# A nanobody against a cupin domain protein

## The starting design and how it sits

The starting design is a nanobody modelled against a cupin domain protein from Egicoccus halophilus. Every structure and binding outcome described here is a computational prediction, not a measurement.

Target sequence: MPFRGSDRDGTRQSGAHMNEQASSNPNVDERTPTPPVDLQEVGTQLMEEARGHDSGRAALTLTPTGGGPLKQTLLALCAGQGLAEHPSPGPATIQVLTGVGTLTSGGDELRLTPGSWAPVPLDRHAVSAEEDLLALLTVVPGTR

Starting nanobody: EVQLVESGGGLVQAGGSLRLSCVASGITFNRYRMAWYRQPPGNERDWVATIILGITQYADSVKGRFTVSRDNAKNTLYLQMNSLEPEDTATYYCWDNADNIWGQGTLVTVSS

Predicted structure:
């Protein structure tokens, strides 16, 4: 609980209480800020993780599971690797932090370079890395 | 099912040291990002320290005194607390980003 364990905190979080069923105490609305995450620093280490995987990929979800509809994931792809063609789980975007890649959908290709931002098609799409690619993926799963 | 269990709390005199442990169990995608929080008596739960892969971050109030670390082979997150002050008195909680769960907490009491 971000505040005291008083009833007032529960009232403020009425929407969260609708799904309350004796589960673990979620990471609820906290008043104490955590420091920002340095995506370049973390990304460098995530790329090293990716190099250690047979797939040449690693991902770190930045938003906690169940903490809301928005999911943001830092994705590392070694050069020559990628994500096979798949549909998007909901509205999504990709932002490139470092490296070069290609977003492919329906035969069209979109080259992504550092600083690029692009919507990810809901239809089947693929991402490939030409250079070691570090990207921030944002998605709202389950278009409800 | 994923669970976190904290231990190592207790009563210690000011200036003393304690090491807290958080043992994680259950299968999850990854545990790259974990954190320690604390809740002083009658107050809000405050962030203490985070570990993300090999990178550590600390609240200003604990920098230089506390060290977060982990042993991936034992699925255990640690908080080494040195130079403890009465203001460090709190229930300490372990948190796992991947599953967004907390442990039950371990009480640390620092006497004057």
């Amino acid at each position: 609980m971000p505040f005291r364990g008083s009833d007032r905190d529960g009232t403020r979080q009425s929407g969260a209480h609708m799904n309350e069923q004796a589960s673990s105490n979620p990471n609820v609305d906290e008043r104490t800020p955590t420091p920002p995450v340095d995506l370049q620093e973390v990304g460098t280490q995530l790329m090293e993780e990716a190099r250690g995987h047979d797939s040449g990929r690693a991902a770190l979800t930045l938003t906690p599971t169940g903490g809301g509809p928005l999911k943001q994931t830092l994705l590392a792809l070694c050069a020559g690797q990628g994500l096979a063609e798949h549909p998007s789980p909901g509205p999504a975007t990709i932002q490139v932090l470092t490296g070069v890649g290609t977003l492919t959908s329906g035969g069209d290709e979109l080259r992504l370079t550092p600083g690029s931002w692009a919507p990810v098609p809901l239809d089947r799409h693929a991402v490939s890395a030409e250079e070691d690619l570090l990207a921030l993926l944002t998605v709202v799963p389950g278009t409800r | 099912e994923v669970q976190l269990v904290e231990s190592g709390g207790g009563l210690v005199q000011a200036g003393g040291s304690l090491r807290l442990s958080c043992v994680a169990s259950g299968i999850t995608f990854n545990r790259y990002r974990m954190a320690w929080y604390r809740q002083p008596p009658g107050n809000e739960r405050d962030w203490v320290a985070t570990i993300i892969l090999g990178i550590t971050q600390y609240a200003d109030s604990v920098k230089g005194r506390f060290t977060v670390s982990r042993d991936n082979a034992k699925n255990t997150l640690y908080l080494q607390m040195n130079s403890l002050e009465p203001e460090d008195t709190a229930t300490y909680y372990c948190w796992d980003n991947a599953d967004n769960i907390w442990g039950q907490g371990t009480l640390v009491t620092v006497s004057s």

Residues are numbered sequentially along each chain, without an antibody numbering scheme.

The binder's CDR2 lies along a target helix: I52, L53 and I55 together cover the target's E41, V42, Q45, L46 and E49, plus nearby V37. From CDR1, Y32 bridges that helix and a strand carrying the target's L60. CDR3 hydrogen-bonds to the target's stretch from T61 to T65, while the framework meets a target loop around T32 to P35. Each round alters the best design so far, called the incumbent.

## CDR3 and the edge of CDR2

Round 1 pairs I55T with A98I. The binder's I55 packs against the target's E41, V42 and Q45, and the backbone of A98 hydrogen-bonds to the target's T65. The pair likely makes a much looser binder than the incumbent, and is dropped. No reliable pose emerges. Threonine may be too polar for the helix contact, or isoleucine too bulky for CDR3, but the effects cannot be separated.

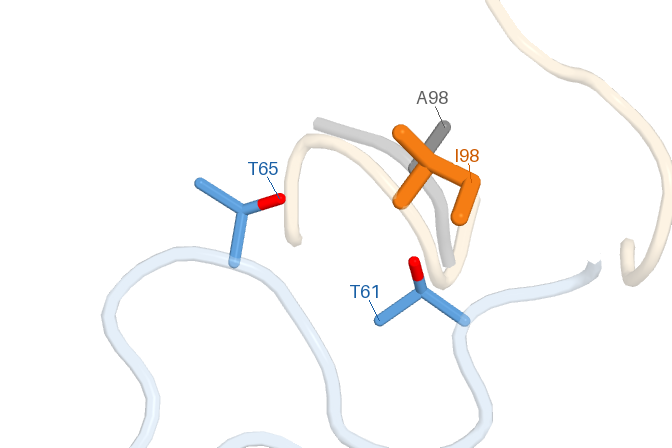
A98I laid onto the earlier design's pose near the target's T61 and T65, with the old side chain gray, the new one orange and target residues blue. Throughout, dashed lines are the polar contacts of just the one model drawn; the description keeps to bonds found in a majority of the models.

Round 2 tries D99Q, at a CDR3 aspartate that only grazes the target's T65. The change is predicted to weaken affinity, so the incumbent stays. The variant cannot be placed with confidence, and so light a starting contact does little to explain why.

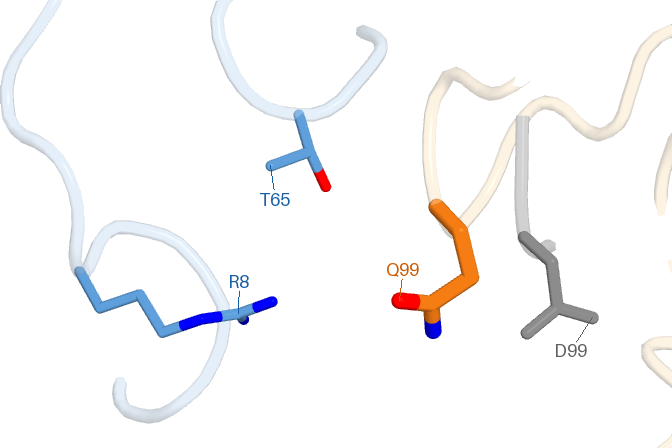
D99Q with the target's R8 and T65.

Round 3 makes D99S, replacing the same aspartate at the fringe of the target's T65. This mutant should bind more avidly than the incumbent, and takes its place. The pose shifts, yet serine also just brushes T65, so its contacts do not explain the gain. Glutamine removes the charge too, which suggests that small size matters here, perhaps for the shape of the loop.

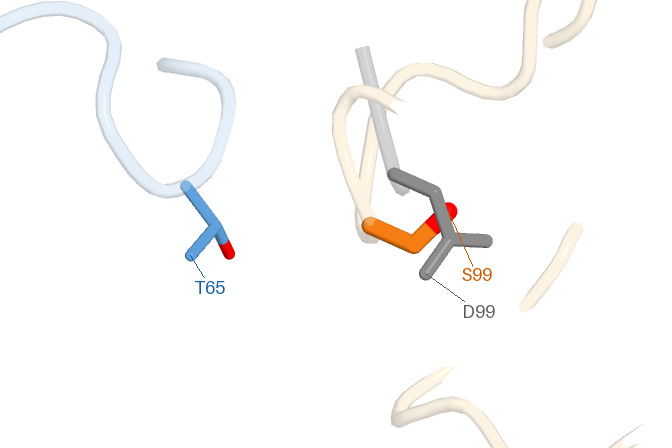
D99S beside the target's T65.

## CDR1 and CDR2 between helix and strand

Round 4 introduces Y32L. The binder's tyrosine rests on the target's L46, E49, A59 and L60. Leucine likely makes the binder far looser than the incumbent, and is not kept. No dependable pose is found. Hydrophobicity alone seems insufficient, and the broad ring may be needed to span helix and strand.

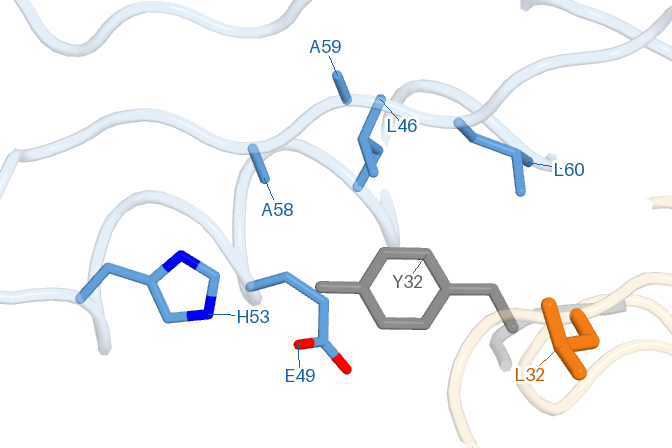
Y32L among the target's L46, E49, H53, A58, A59 and L60.

Round 5 tests R33Y, where the binder's arginine hydrogen-bonds to the backbone of the target's L62. Predicted affinity improves, and the variant becomes the incumbent, carrying D99S with it. The new tyrosine packs on the target's V37 and L60. As the pose shifts, the binder's I52 also reaches L60, its E44 packs on the target's T32, and its R45 pairs backbone to backbone with that threonine, while its F29 leaves the target's A59. Covering nonpolar side chains with a ring plausibly outweighs the lost hydrogen bond.

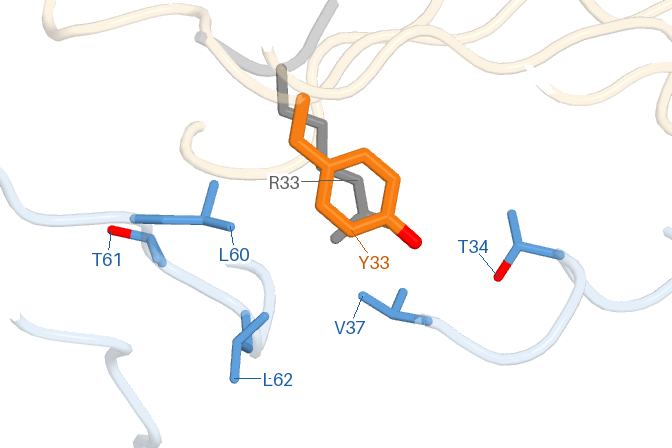
R33Y with the target's T34, V37, L60, T61 and L62.

Round 6 makes I52M in CDR2, where isoleucine sits on the target's V37, V42 and L60. The mutant should bind far less avidly than the incumbent, and is set aside. Methionine touches the same residues, but the pose moves. Although the binder's N97 gains the target's P64, its Y32, Y33 and Y37 lose the target's L46, V37 and R31, respectively. A compact, branched side chain probably lets its neighbours settle in a way that a long, flexible one does not.

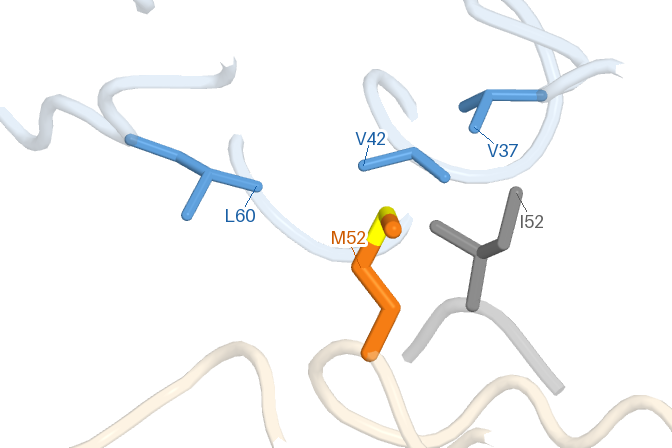
I52M against the target's V37, V42 and L60.

Round 7 tries Y33H, exchanging the ring that covers the target's V37 and L60. Histidine likely makes the binder looser, so tyrosine stays. The new ring hardly reaches L60. The binder's E44 and R45 lose the target's T32, and its W47 trades a hydrogen bond there for packing. Like arginine, histidine seems a poorer match for this nonpolar patch.

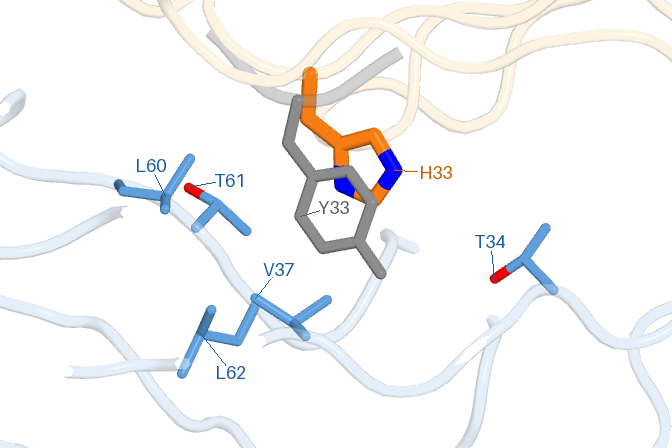
Y33H with the target's T34, V37, L60, T61 and L62.

Round 8 puts Y32S in place of the tyrosine lying across the target's L46, E49, A59 and L60. The change is expected to weaken affinity and is not carried forward. Serine makes only glancing contact with L60, and the binder's I52 loses that leucine as well. Removing the ring apparently disturbs the packing around it.

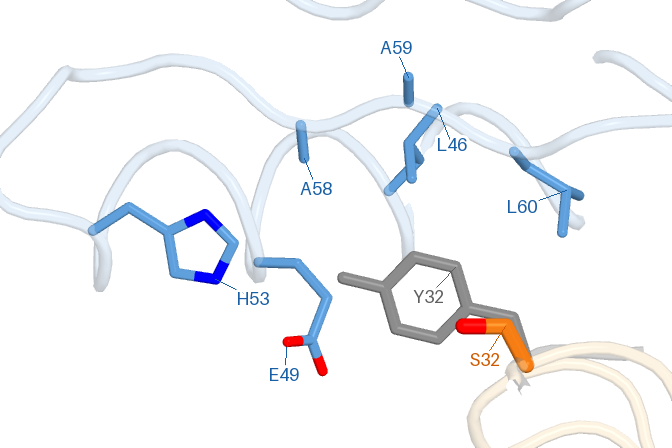
Y32S among the target's L46, E49, H53, A58, A59 and L60.

## The target's backbone and helix face

Round 9 makes N97T in CDR3, where asparagine hydrogen-bonds to the backbone of the target's T61 and L62. This mutant should bind less avidly than the incumbent, which remains. Threonine instead forms a backbone-to-backbone bond with the target's T65. The binder's Y33 picks up L62, but its E44, R45 and W47 lose their contacts with the target's T32. Threonine probably lacks the reach and geometry of the amide.

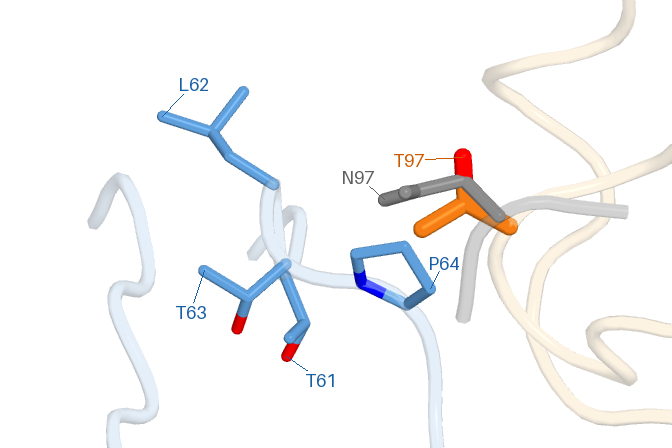
N97T beside the target's T61, L62, T63 and P64.

Round 10 tests I55V, at the isoleucine touching the target's E41, V42 and Q45. It likely leaves the binder neither tighter nor looser, and the incumbent is unchanged. Valine keeps E41 and V42 but gives up Q45, suggesting that the extra methyl group contributes little.

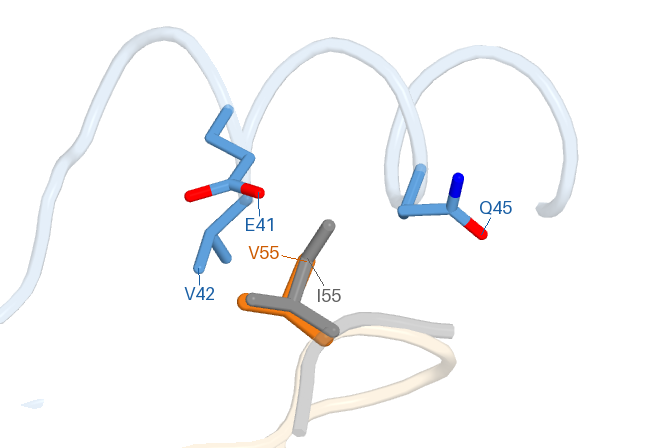
I55V against the target's E41, V42 and Q45.

Round 11 brings Y32T, again replacing the ring on the target's L46, E49, A59 and L60. Computed affinity falls, and the change is discarded. The new threonine scarcely meets L60, while the binder's I52, Q57 and A98 lose packing on the target's L60, P35 and T61, respectively. Branching evidently does not make up for the ring's missing surface.

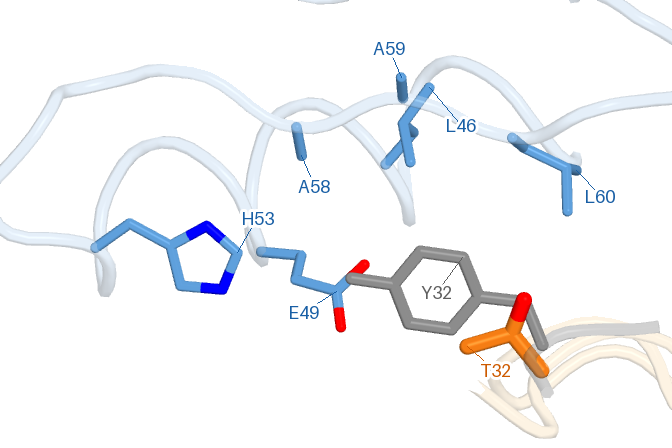
Y32T among the target's L46, E49, H53, A58, A59 and L60.

Round 12 tries L53Q, where the binder's leucine lies on the target's Q45, L46 and E49. The mutant should bind much less avidly than the incumbent, and is left behind. It yields no trustworthy pose. Although Q45 and E49 have polar tips, their carbon stems and L46 may form a greasy surface that suits an amide poorly.

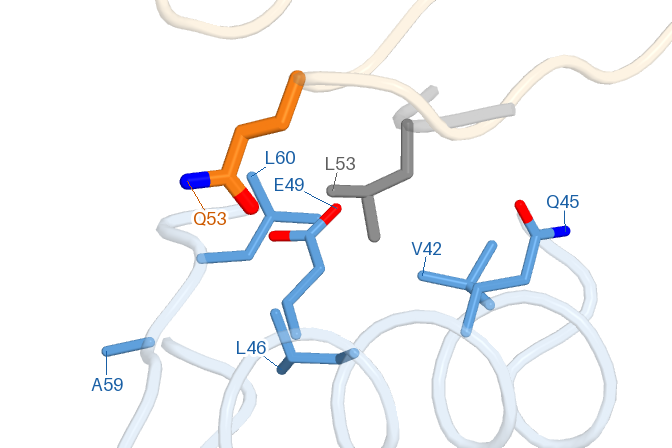
L53Q with the target's V42, Q45, L46, E49, A59 and L60.

Round 13 makes N100T. This CDR3 asparagine packs on the target's P64 and T65 and hydrogen-bonds to the T65 backbone. Threonine likely makes a far looser binder, so asparagine is retained. The local packing survives but the hydrogen bond goes, and the binder's E44, I52 and A98 slip off the target's T32, L60 and T61, respectively. That bond may help fix the whole pose.

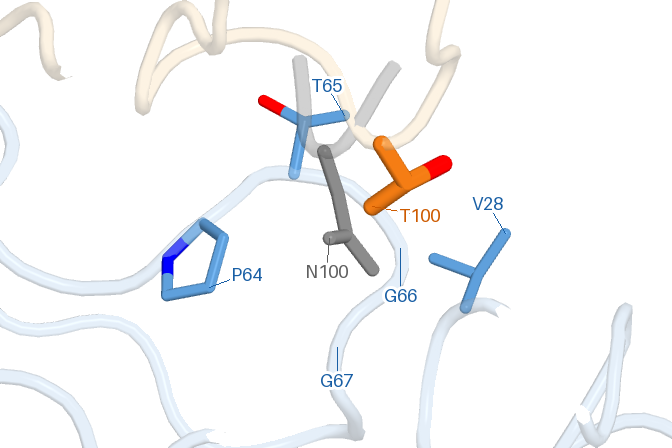
N100T with the target's V28, P64, T65, G66 and G67.

Round 14 tests N97Y, at the asparagine bonded to the backbone of the target's T61 and L62. Affinity is predicted to weaken, and the incumbent holds. Tyrosine keeps the L62 bond and packs on the target's L62, T63 and P64, while the binder's Y33 gains a hydrogen bond to the target's T34. However, the binder's N100 no longer packs on P64, and, as with threonine, the T61 bond is gone. Added surface seems not to replace a well-placed amide.

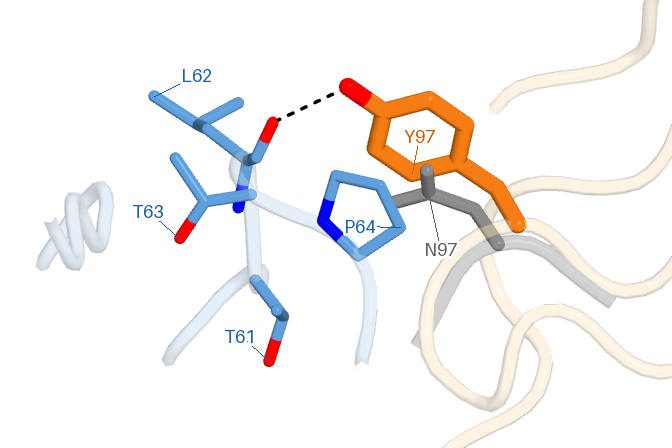
N97Y beside the target's T61, L62, T63 and P64.

## CDR1 and CDR2 along the helix

Round 15 introduces Y32N, where tyrosine covers the target's L46, E49, A59 and L60. This mutant should bind far less avidly than the incumbent, and is not adopted. Asparagine finds no stable contact. In the shifted pose, the binder's R31 forms a salt bridge with the target's E49, and both that arginine and Y33 bond to target backbone. Meanwhile, the binder's L53, Q57 and N97 lose contacts with the target's E49, P35 and T61, respectively. The new polar contacts apparently cannot compensate for the ring.

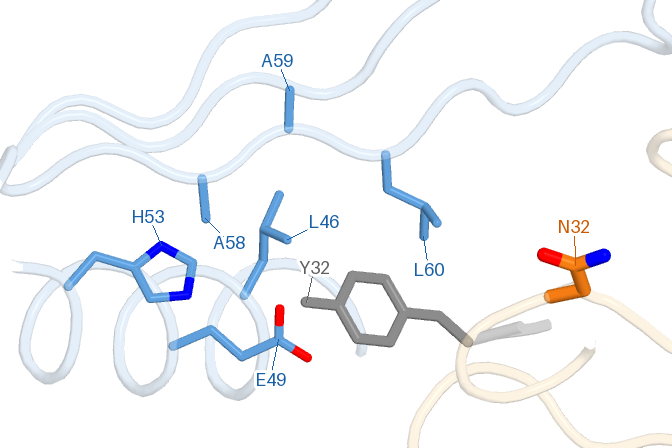
Y32N among the target's L46, E49, H53, A58, A59 and L60.

Round 16 combines N30Y and G54D. In the incumbent, N30 just brushes the target's A59, and G54 the target's Q45. Together the changes likely make the binder looser, and neither is kept. Tyrosine packs on the target's H53, while aspartate still only skims Q45. Extra negative charge near the helix's glutamates could be unfavorable, but neither change is tested alone.

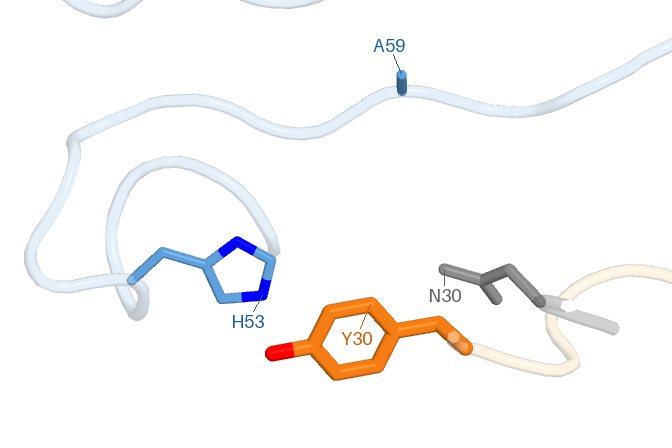
N30Y with the target's H53 and A59.

Round 17 combines L53V and I55V. The binder's leucine contacts the target's Q45, L46 and E49, and its isoleucine the target's E41, V42 and Q45. The pair is predicted to improve affinity and becomes the incumbent. V53 keeps all of leucine's partners, while V55 again lets go of Q45. Since I55V alone makes little difference, the gain probably comes from L53V or from the pairing. The contacts do not explain it, though shorter nonpolar side chains may let CDR2 sit more snugly.

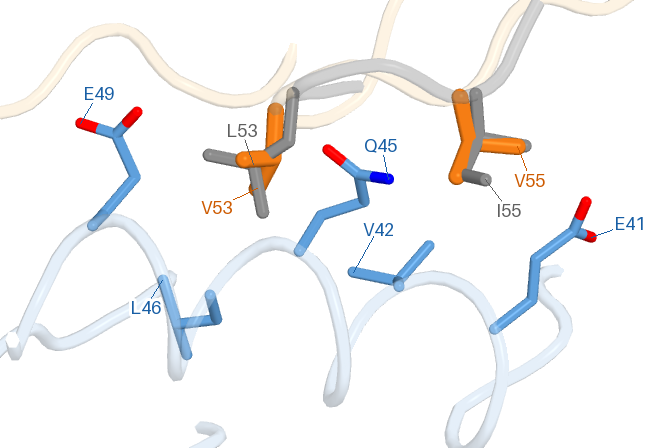
L53V and I55V against the target's E41, V42, Q45, L46 and E49.

## What the target wants from a binder

The best design overall carries R33Y, L53V, I55V and D99S. It is predicted to bind much more tightly than the starting design, with a confidently modelled interface.

Final nanobody: EVQLVESGGGLVQAGGSLRLSCVASGITFNRYYMAWYRQPPGNERDWVATIIVGVTQYADSVKGRFTVSRDNAKNTLYLQMNSLEPEDTATYYCWDNASNIWGQGTLVTVSS

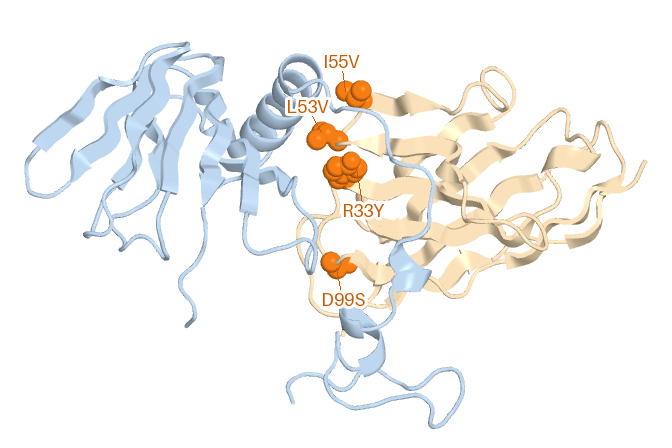
The whole final complex, with the target pale blue, the binder pale orange and side chains that differ from the start as orange spheres.

The predictions favor a nonpolar core over the target's V37, V42, L46 and L60. Tyrosines at binder positions 32 and 33 supply broad rings, and I52 packs beside them. Along the helix, they favor compact hydrophobic side chains: valine at binder position 53, paired with valine at 55, where isoleucine otherwise does about as well.

In CDR3, the predictions favor asparagines at 97 and 100, which hydrogen-bond to the backbone of the target's T61, L62 and T65, and a small serine at 99. The binder's framework, including Y37, R45 and W47, completes the interface along the target's loop from R31 to P35.

The models argue against smaller replacements for either tyrosine, methionine at 52, glutamine at 53 or 99, and giving up either CDR3 asparagine. A new contact is not enough by itself, since several variants gain one while losing others and are predicted to bind more weakly.